# Designing a minibinder against a DUF695 domain

An aspartate on a strand of the target, flanked by hydrophobic side chains, lay at the heart of this binding site. The target was a DUF695 domain-containing protein from Xanthomonadaceae, and the binder was a 91-residue miniprotein. All structures were computed, and the effect of each sequence change was inferred from a prediction rather than measured.

Target sequence: MDTDRQDWTLYDTDDAEDGPRVWQIREAFPDGLKPAAFPVAVIVEWQYADEGLPDPDTLAALHAFEADLAPLDAPEGDALLTHVIRGGGISELCWYVRDQEAFMQGFNQVLAGKPRYPLAIEFLEDPEWDYRRSIVENFAH

Starting binder: MEINFEGMRIRIVKINEKYVFAIVEVPGEPPYYFEVRVERSGNIRKYDARRVSREEFEELVRRVPEGNVVLSALIKRSIGLRLRQAVRGAR

In silico complex, binder last:
């Protein structure tokens, strides 16, 4: 039965051009979820190095950052974390959100009083979740 | 190998090219046993965890040789996070 099914799938890849990457991809979403209700991809990138996977100190910092952001991914809330990808010196987190401005207010609130992290944030109008699909299709059989 | 995670202790018992065998210990509960299958296709490795009984776990660990495989800290922690989620979903 599906009680043993992973809500998230873990991959790693290592090819000559891109080098090692670790991919955490969300597979399970709340029942009845419509992608169009979460039409904006919020892509948060943290450049930790010029290339490669994070070293242990960097990894600890990235995990602390993820823990601080965990409340943003609440069941039946306004945002859904859909992937975490690390490699090439970059950590990428992606949420699909109901409303960009409201999400960013909560995001900034959670990080208030924290160190200023070296983040680049991009927004993509994506009501069909084409960006997520492109990532999942890398691993289609 | 051990990963401590908010009161859960995650122990990786055996690793080879195809499997990671792990136990998740939660205070006050019987241990949870996991087979993490590693499926390789070219330069891609996919990690699929399933919960197994203690009896099945012991048989799998007995039959599968220890490999000379080193997992990155990132992969080990990522496995730990997924097992923690699986334990929370089962409770």
């Amino acid at each position: 039965m599906d009680t043993d099914r992973q809500d998230w799938t873990l991959y790693d890849t290592d090819d000559a051009e891109d080098g090692p990457r670790v991919w955490q991809i969300r597979e399970a979403f709340p029942d009845g979820l419509k992608p169009a209700a979460f039409p904006v991809a919020v892509i948060v990138e943290w450049q930790y190095a010029d290339e490669g996977l994070p070293d242990p100190d960097t990894l600890a910092a990235l995990h602390a950052f993820e823990a601080d952001l965990a409340p943003l991914d609440a069941p039946e809330g306004d945002a859904l974390l859909t992937h975490v990808i690390r490699g090439g010196g970059i950590s990428e987190l992606c949420w699909y959100v109901r409303d960009q401005e409201a999400f960013m207010q909560g995001f900034n609130q959670v990080l208030a009083g924290k160190p200023r992290y070296p983040l680049a944030i991009e927004f993509l109008e994506d009501p069909e979740w084409d960006y997520r699909r492109s990532i999942v299709e890398n691993f289609a059989h | 190998m051990e990963i401590n995670f908010e009161g859960m202790r995650i122990r990786i018992v055996k690793i080879n090219e195809k499997y990671v065998f792990a136990i998740v210990e939660v205070p006050g509960e019987p241990p949870y046993y996991f087979e993490v299958r590693v499926e390789r296709s070219g330069n891609i490795r996919k990690y699929d965890a399933r919960r197994v009984s203690r009896e099945e776990f012991e048989e799998l660990v007995r039959r599968v040789p220890e490999g000379n495989v080193v997992l990155s800290a990132l992969i080990k922690r990522s496995i730990g996070l997924r097992l923690r989620q699986a334990v929370r979903g089962a409770r």

In the starting model, the binder's fifth strand paired with the target strand carrying that aspartate, D12. The binder's second helix lay alongside, reaching target W8, L10, V22, L59 and H63. Each step was made on the running best and compared with it.

## 1. Y47E

Binder Y47, on the pairing strand, made a backbone hydrogen bond with target L10, packed against L10 and D12, and hydrogen-bonded to D12. The prediction for Y47E was much weaker affinity. No reliable pose emerged, perhaps because glutamate removed the ring and brought a negative charge close to D12.

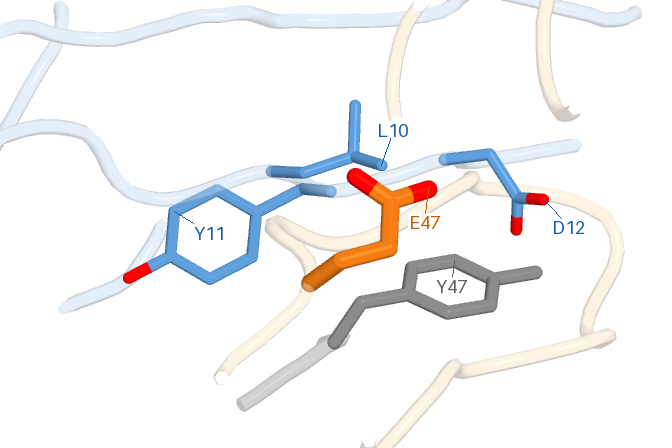
Y47E overlaid on the earlier pose near target L10, Y11 and D12, with the old side chain gray, the new one orange and target residues blue. Here and below, any dashes link polar atoms that lie close in one sampled model; the text follows the consensus of the predictions, so the two can differ.

## 2. K46L

Binder K46, on the same strand, rested against target T9 and Y11. K46L was expected to lower affinity sharply. The binder could not be placed with confidence. Lysine's long, flexible chain may have lain along these residues in a way that branched leucine could not.

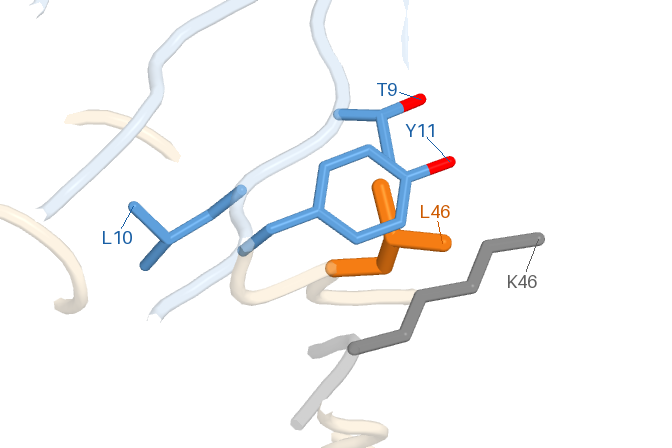
K46L overlaid on the earlier pose, with target T9, L10 and Y11.

## 3. Y47Q

This replacement put a neutral amide in place of the binder tyrosine that contacted target L10 and D12. In silico, Y47Q lowered affinity greatly, and the pose was again uncertain. Charge alone therefore seemed unlikely to explain step 1, since both replacements lacked the aromatic ring.

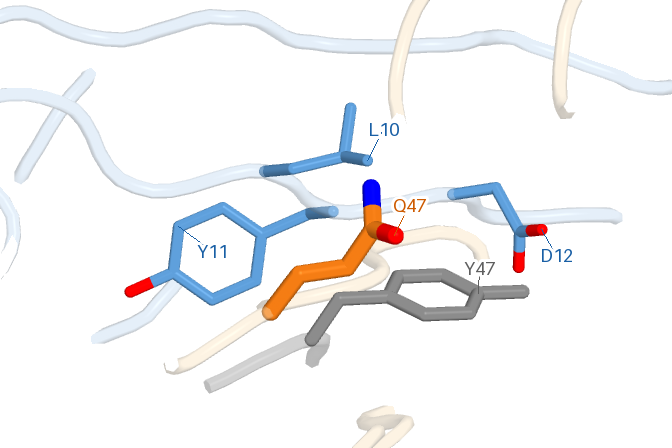
Y47Q overlaid on the earlier pose, with target L10, Y11 and D12.

## 4. R45K

Binder R45 engaged target D12 through backbone hydrogen bonding, packing and a salt bridge. Introducing R45K was predicted to reduce binding severely, and it left no dependable pose. Lysine kept the charge, so arginine's reach and its flat, hydrogen-bonding guanidinium group probably mattered too.

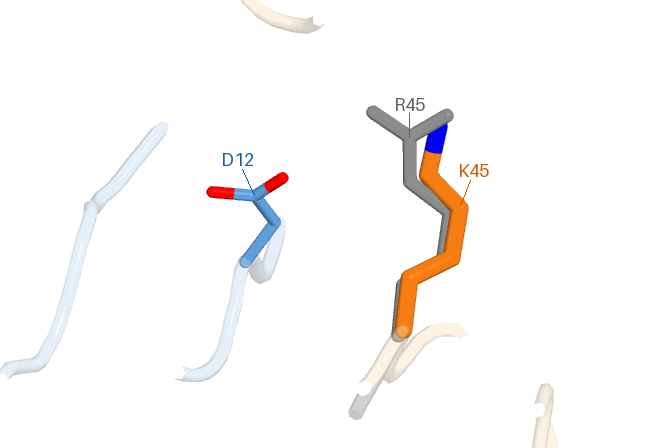
R45K beside target D12.

## 5. R45L/Q85V

Binder R45 formed the salt bridge with target D12, while Q85, on the second helix, only grazed target W8. The forecast for R45L/Q85V was far weaker affinity, with no convincing placement. Losing the salt bridge was a plausible cause in light of step 4, but the two replacements were not separated.

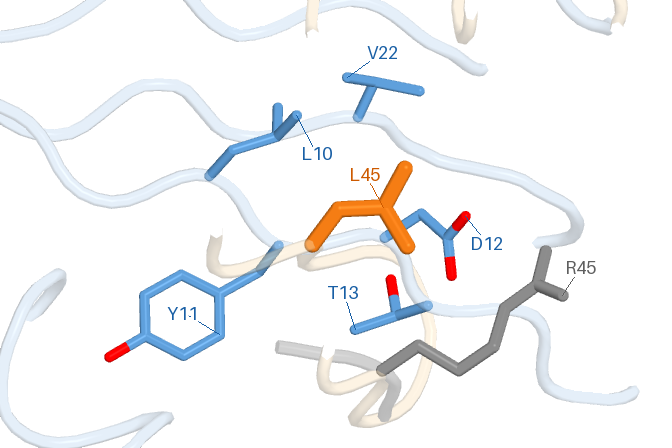
R45L overlaid on the earlier pose, with target L10, Y11, D12, T13 and V22.

## 6. K46A/R50I

Binder K46 lay against target T9 and Y11, whereas R50, further along the strand, had no lasting target contact. K46A/R50I was expected to lower affinity steeply. The model settled on no clear pose. Alanine would have offered little packing surface, although R50I may also have contributed.

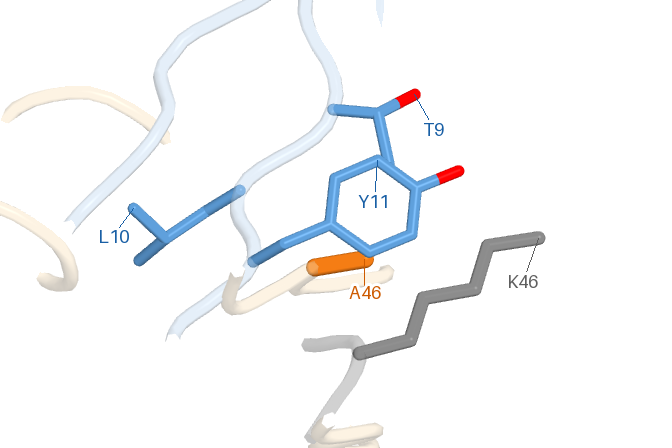
K46A overlaid on the earlier pose, with target T9, L10 and Y11.

## 7. L74F

Binder L74, on the second helix, nestled among target V22, P54, L59 and R86. In silico, L74F caused a large loss of affinity. No trustworthy pose remained, possibly because the rigid ring was too bulky for that space.

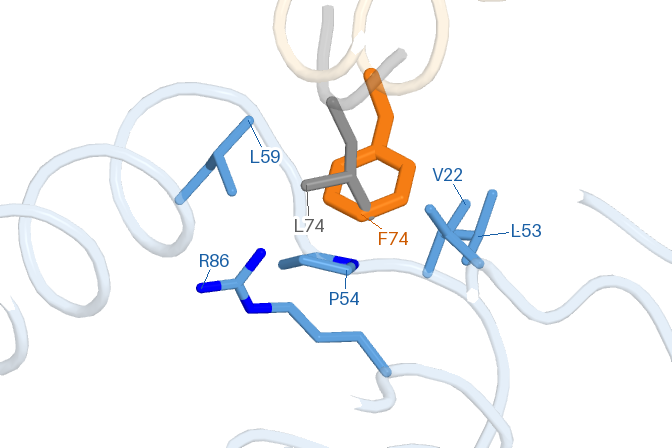
L74F with target V22, L53, P54, L59 and R86.

## 8. A73P

Binder A73, in the same helix, just brushed target L59. Introducing A73P was predicted to raise binding greatly, and this design became the running best.

The proline had no steady target contact, but the pose shifted. Binder F5 now packed against target L59, and binder E6 hydrogen-bonded to target H63. Binder L74 left target V22 and P54 for D12, and binder N43 lost its backbone bond with target D14. Proline restricts the backbone, so it may have acted indirectly by changing how the helix sat.

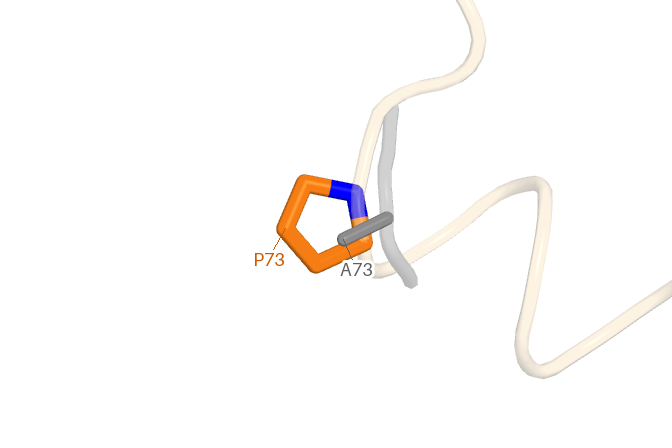
A73P with the old binder overlaid on the new pose, where no target residue was near enough to draw.

## 9. R45F

In the shifted pose, binder R45 still held its salt bridge with target D12. The prediction for R45F was much weaker affinity, and no credible pose was found. Phenylalanine is flat like a guanidinium group but has neither its charge nor its hydrogen-bond donors, which D12 apparently favored.

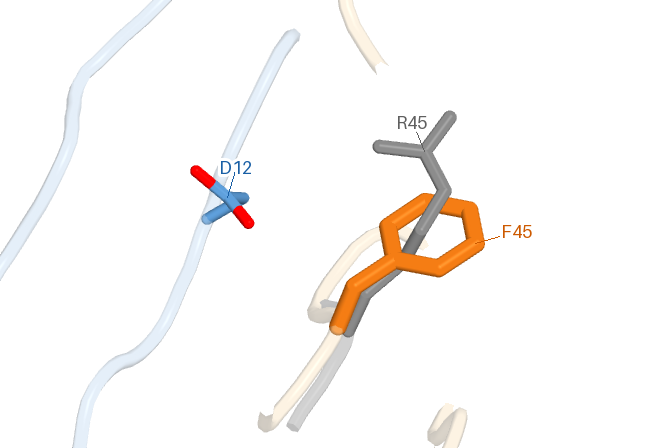
R45F beside target D12.

## 10. I75R

Binder I75, on the second helix, by now made only glancing contact with target D12. I75R was expected to lower affinity. The arginine likewise only skimmed D12 and formed no salt bridge, so the contacts did not explain the loss.

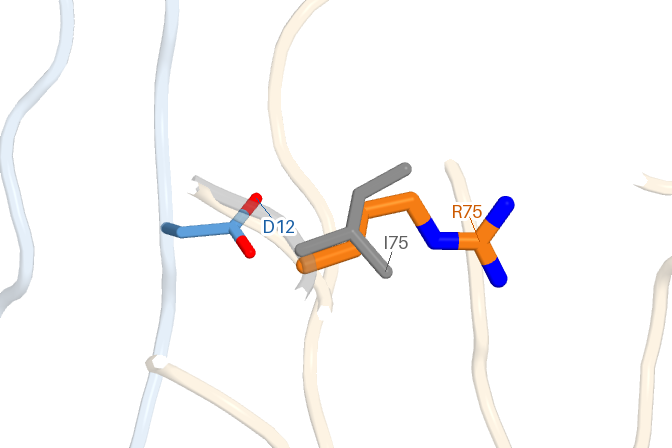
I75R beside target D12.

## 11. E6A/R88H

Binder E6, in a loop, packed against and hydrogen-bonded to target H63. Binder R88, on the second helix, formed a salt bridge with target D4. In silico, E6A/R88H lowered affinity markedly.

Neither new residue kept a steady contact, and the pose shifted. Binder F5 left target L59, while binder L74 returned to target V22 and P54 and binder N43 regained target D14, as in the starting design. The two polar contacts may have helped hold the newer pose, but their separate shares were unknown.

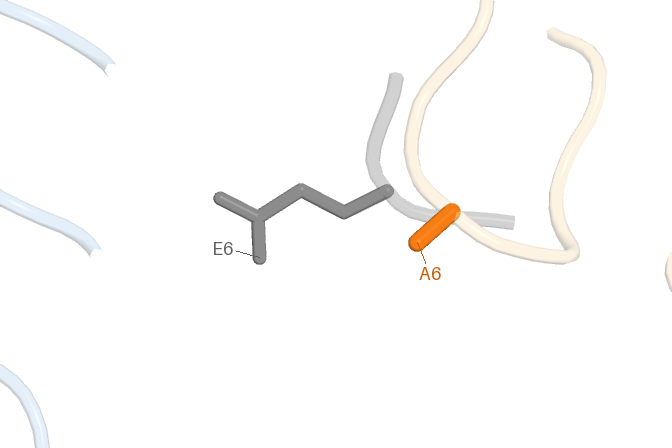
E6A with the old binder overlaid on the new pose, where no target residue was near enough to draw.

## 12. R77Y

Binder R77, on the second helix, hydrogen-bonded to the backbone of target P54 and leaned on L59. Introducing R77Y was predicted to raise binding substantially, and it joined A73P in the running best.

The tyrosine packed against target V22, L53, P54 and L59, and binder E6 also reached L59. This nonpolar patch probably suited a hydrophobic side chain better than a charged one, even at the cost of a hydrogen bond.

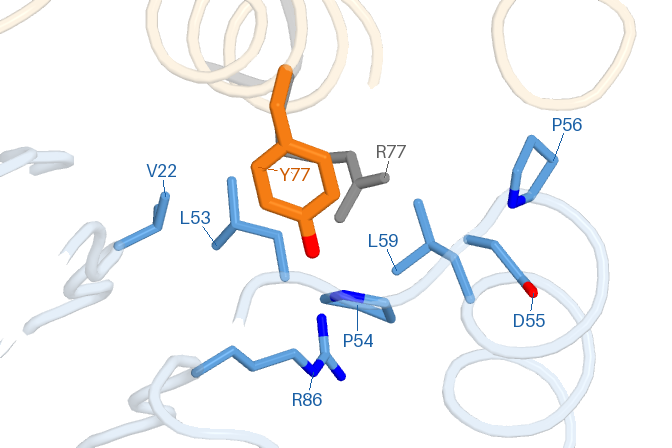
R77Y with target V22, L53, P54, D55, P56, L59 and R86.

## 13. E6L/K46F

Binder E6 touched target L59 and H63, with hydrogen bonds to H63 and the backbone of A60. Binder K46 still lay against target T9 and Y11. The forecast for E6L/K46F was far weaker affinity.

The binder adopted a different pose, in which its L6 made a backbone hydrogen bond to target E137 and its F46 had no stable contact. Both original sets of contacts were gone, and either replacement could have been responsible.

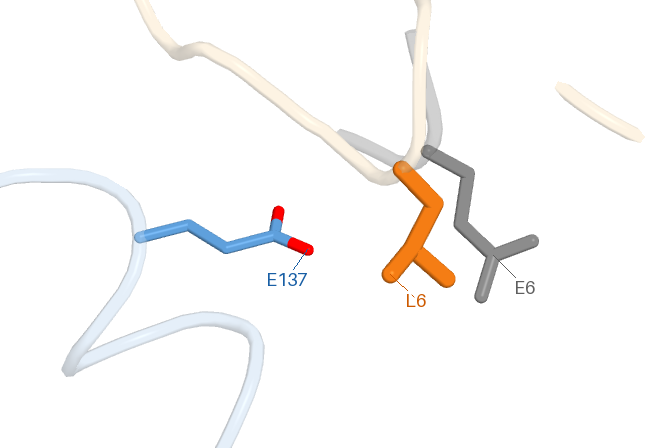
E6L with the old binder overlaid on the new pose, near target E137.

## 14. L74S/Y77L

Binder L74 now packed against target D12, D14, P20 and L53, while binder Y77 covered the nonpolar patch. L74S/Y77L was expected to leave affinity about intact, and it was not carried forward.

S74 made only light contacts, but L77 kept hold of target V22, L53 and L59. Binder N43 regained its backbone bond with target D14, while binder E6 lost target L59 and binder R84 lost its packing on target H63. Gains and losses may have balanced.

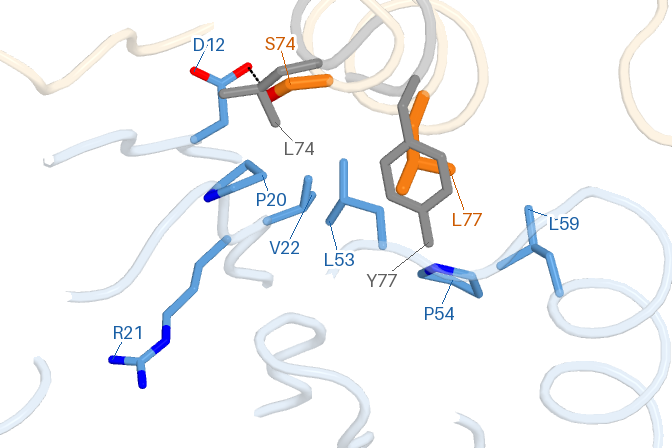
L74S/Y77L with target D12, P20, R21, V22, L53, P54 and L59.

## 15. Y47W/Y77L

Binder Y47 contacted target L10 and D12, and binder Y77 lay on target V22, L53, P54 and L59. In silico, Y47W/Y77L raised affinity, and both replacements entered the running best.

W47 preserved the tyrosine's packing and hydrogen bonds, consistent with a preference for an aromatic ring. L77 touched target V22 and L59. Binder R84 traded packing on target H63 for D4, binder Q85 gained a backbone hydrogen bond to target Q6, and binder E6 lost target L59. Neither replacement was tested alone, so the credit belonged to the pair.

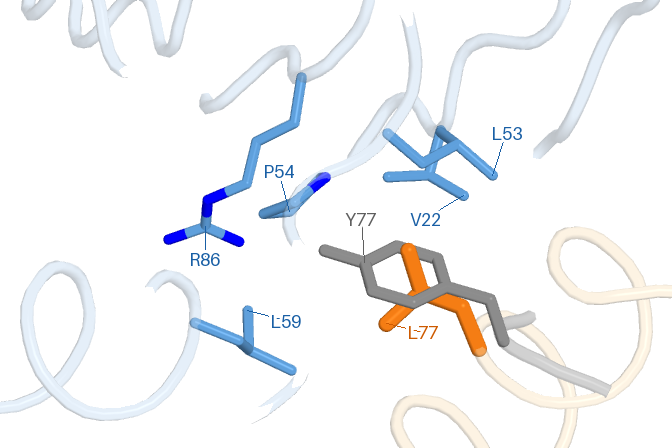
Y77L with target V22, L53, P54, L59 and R86.

## 16. R88K

Binder R88 packed against target D4 and formed a salt bridge with it. Introducing R88K was predicted to leave binding essentially unchanged, and the running best kept its arginine. Lysine preserved both interactions, suggesting that a positive charge sufficed here, unlike at binder position 45.

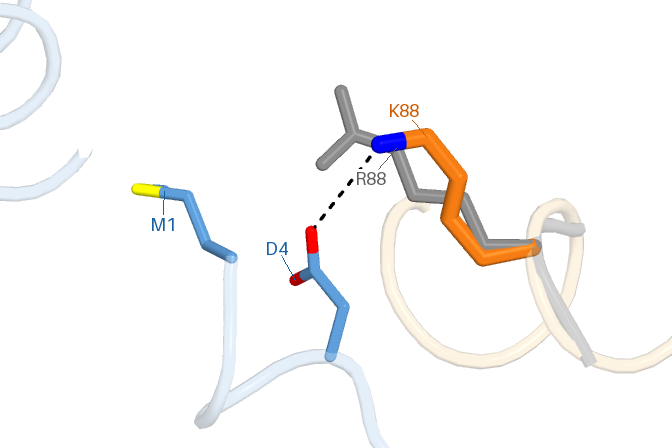
R88K with target M1 and D4.

## What the predictions favored

The best design overall came from step 15 and differed from the start by Y47W/A73P/R77L. Its predicted binding was far stronger than the starting design's, and its interface was modelled with confidence.

Final binder: MEINFEGMRIRIVKINEKYVFAIVEVPGEPPYYFEVRVERSGNIRKWDARRVSREEFEELVRRVPEGNVVLSPLIKLSIGLRLRQAVRGAR

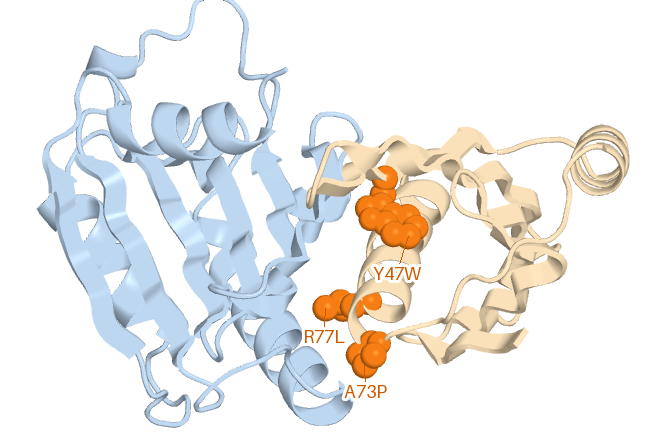
The whole final complex, with the target pale blue, the binder pale orange and side chains that differ from the start as orange spheres.

The predictions favored a binder strand paired with target L10 through D14. It carried arginine at 45 for target D12, lysine at 46 against target T9 and Y11, and an aromatic, hydrogen-bonding side chain at 47 over target L10 and D12.

On the binder's helix, they favored proline at 73 and a hydrophobic residue at 77, tyrosine or leucine, against target V22 and L59. Arginine or lysine at 88 served target D4. Binder E6 at target H63 also seemed worth keeping, although it was only ever replaced alongside another residue.

The changes to avoid, by these predictions, were giving up binder R45, even for lysine, exchanging K46 for a hydrophobic residue, and putting glutamate or glutamine at 47. Arginine at 75 was also disfavored, as was phenylalanine at 74 in the starting pose.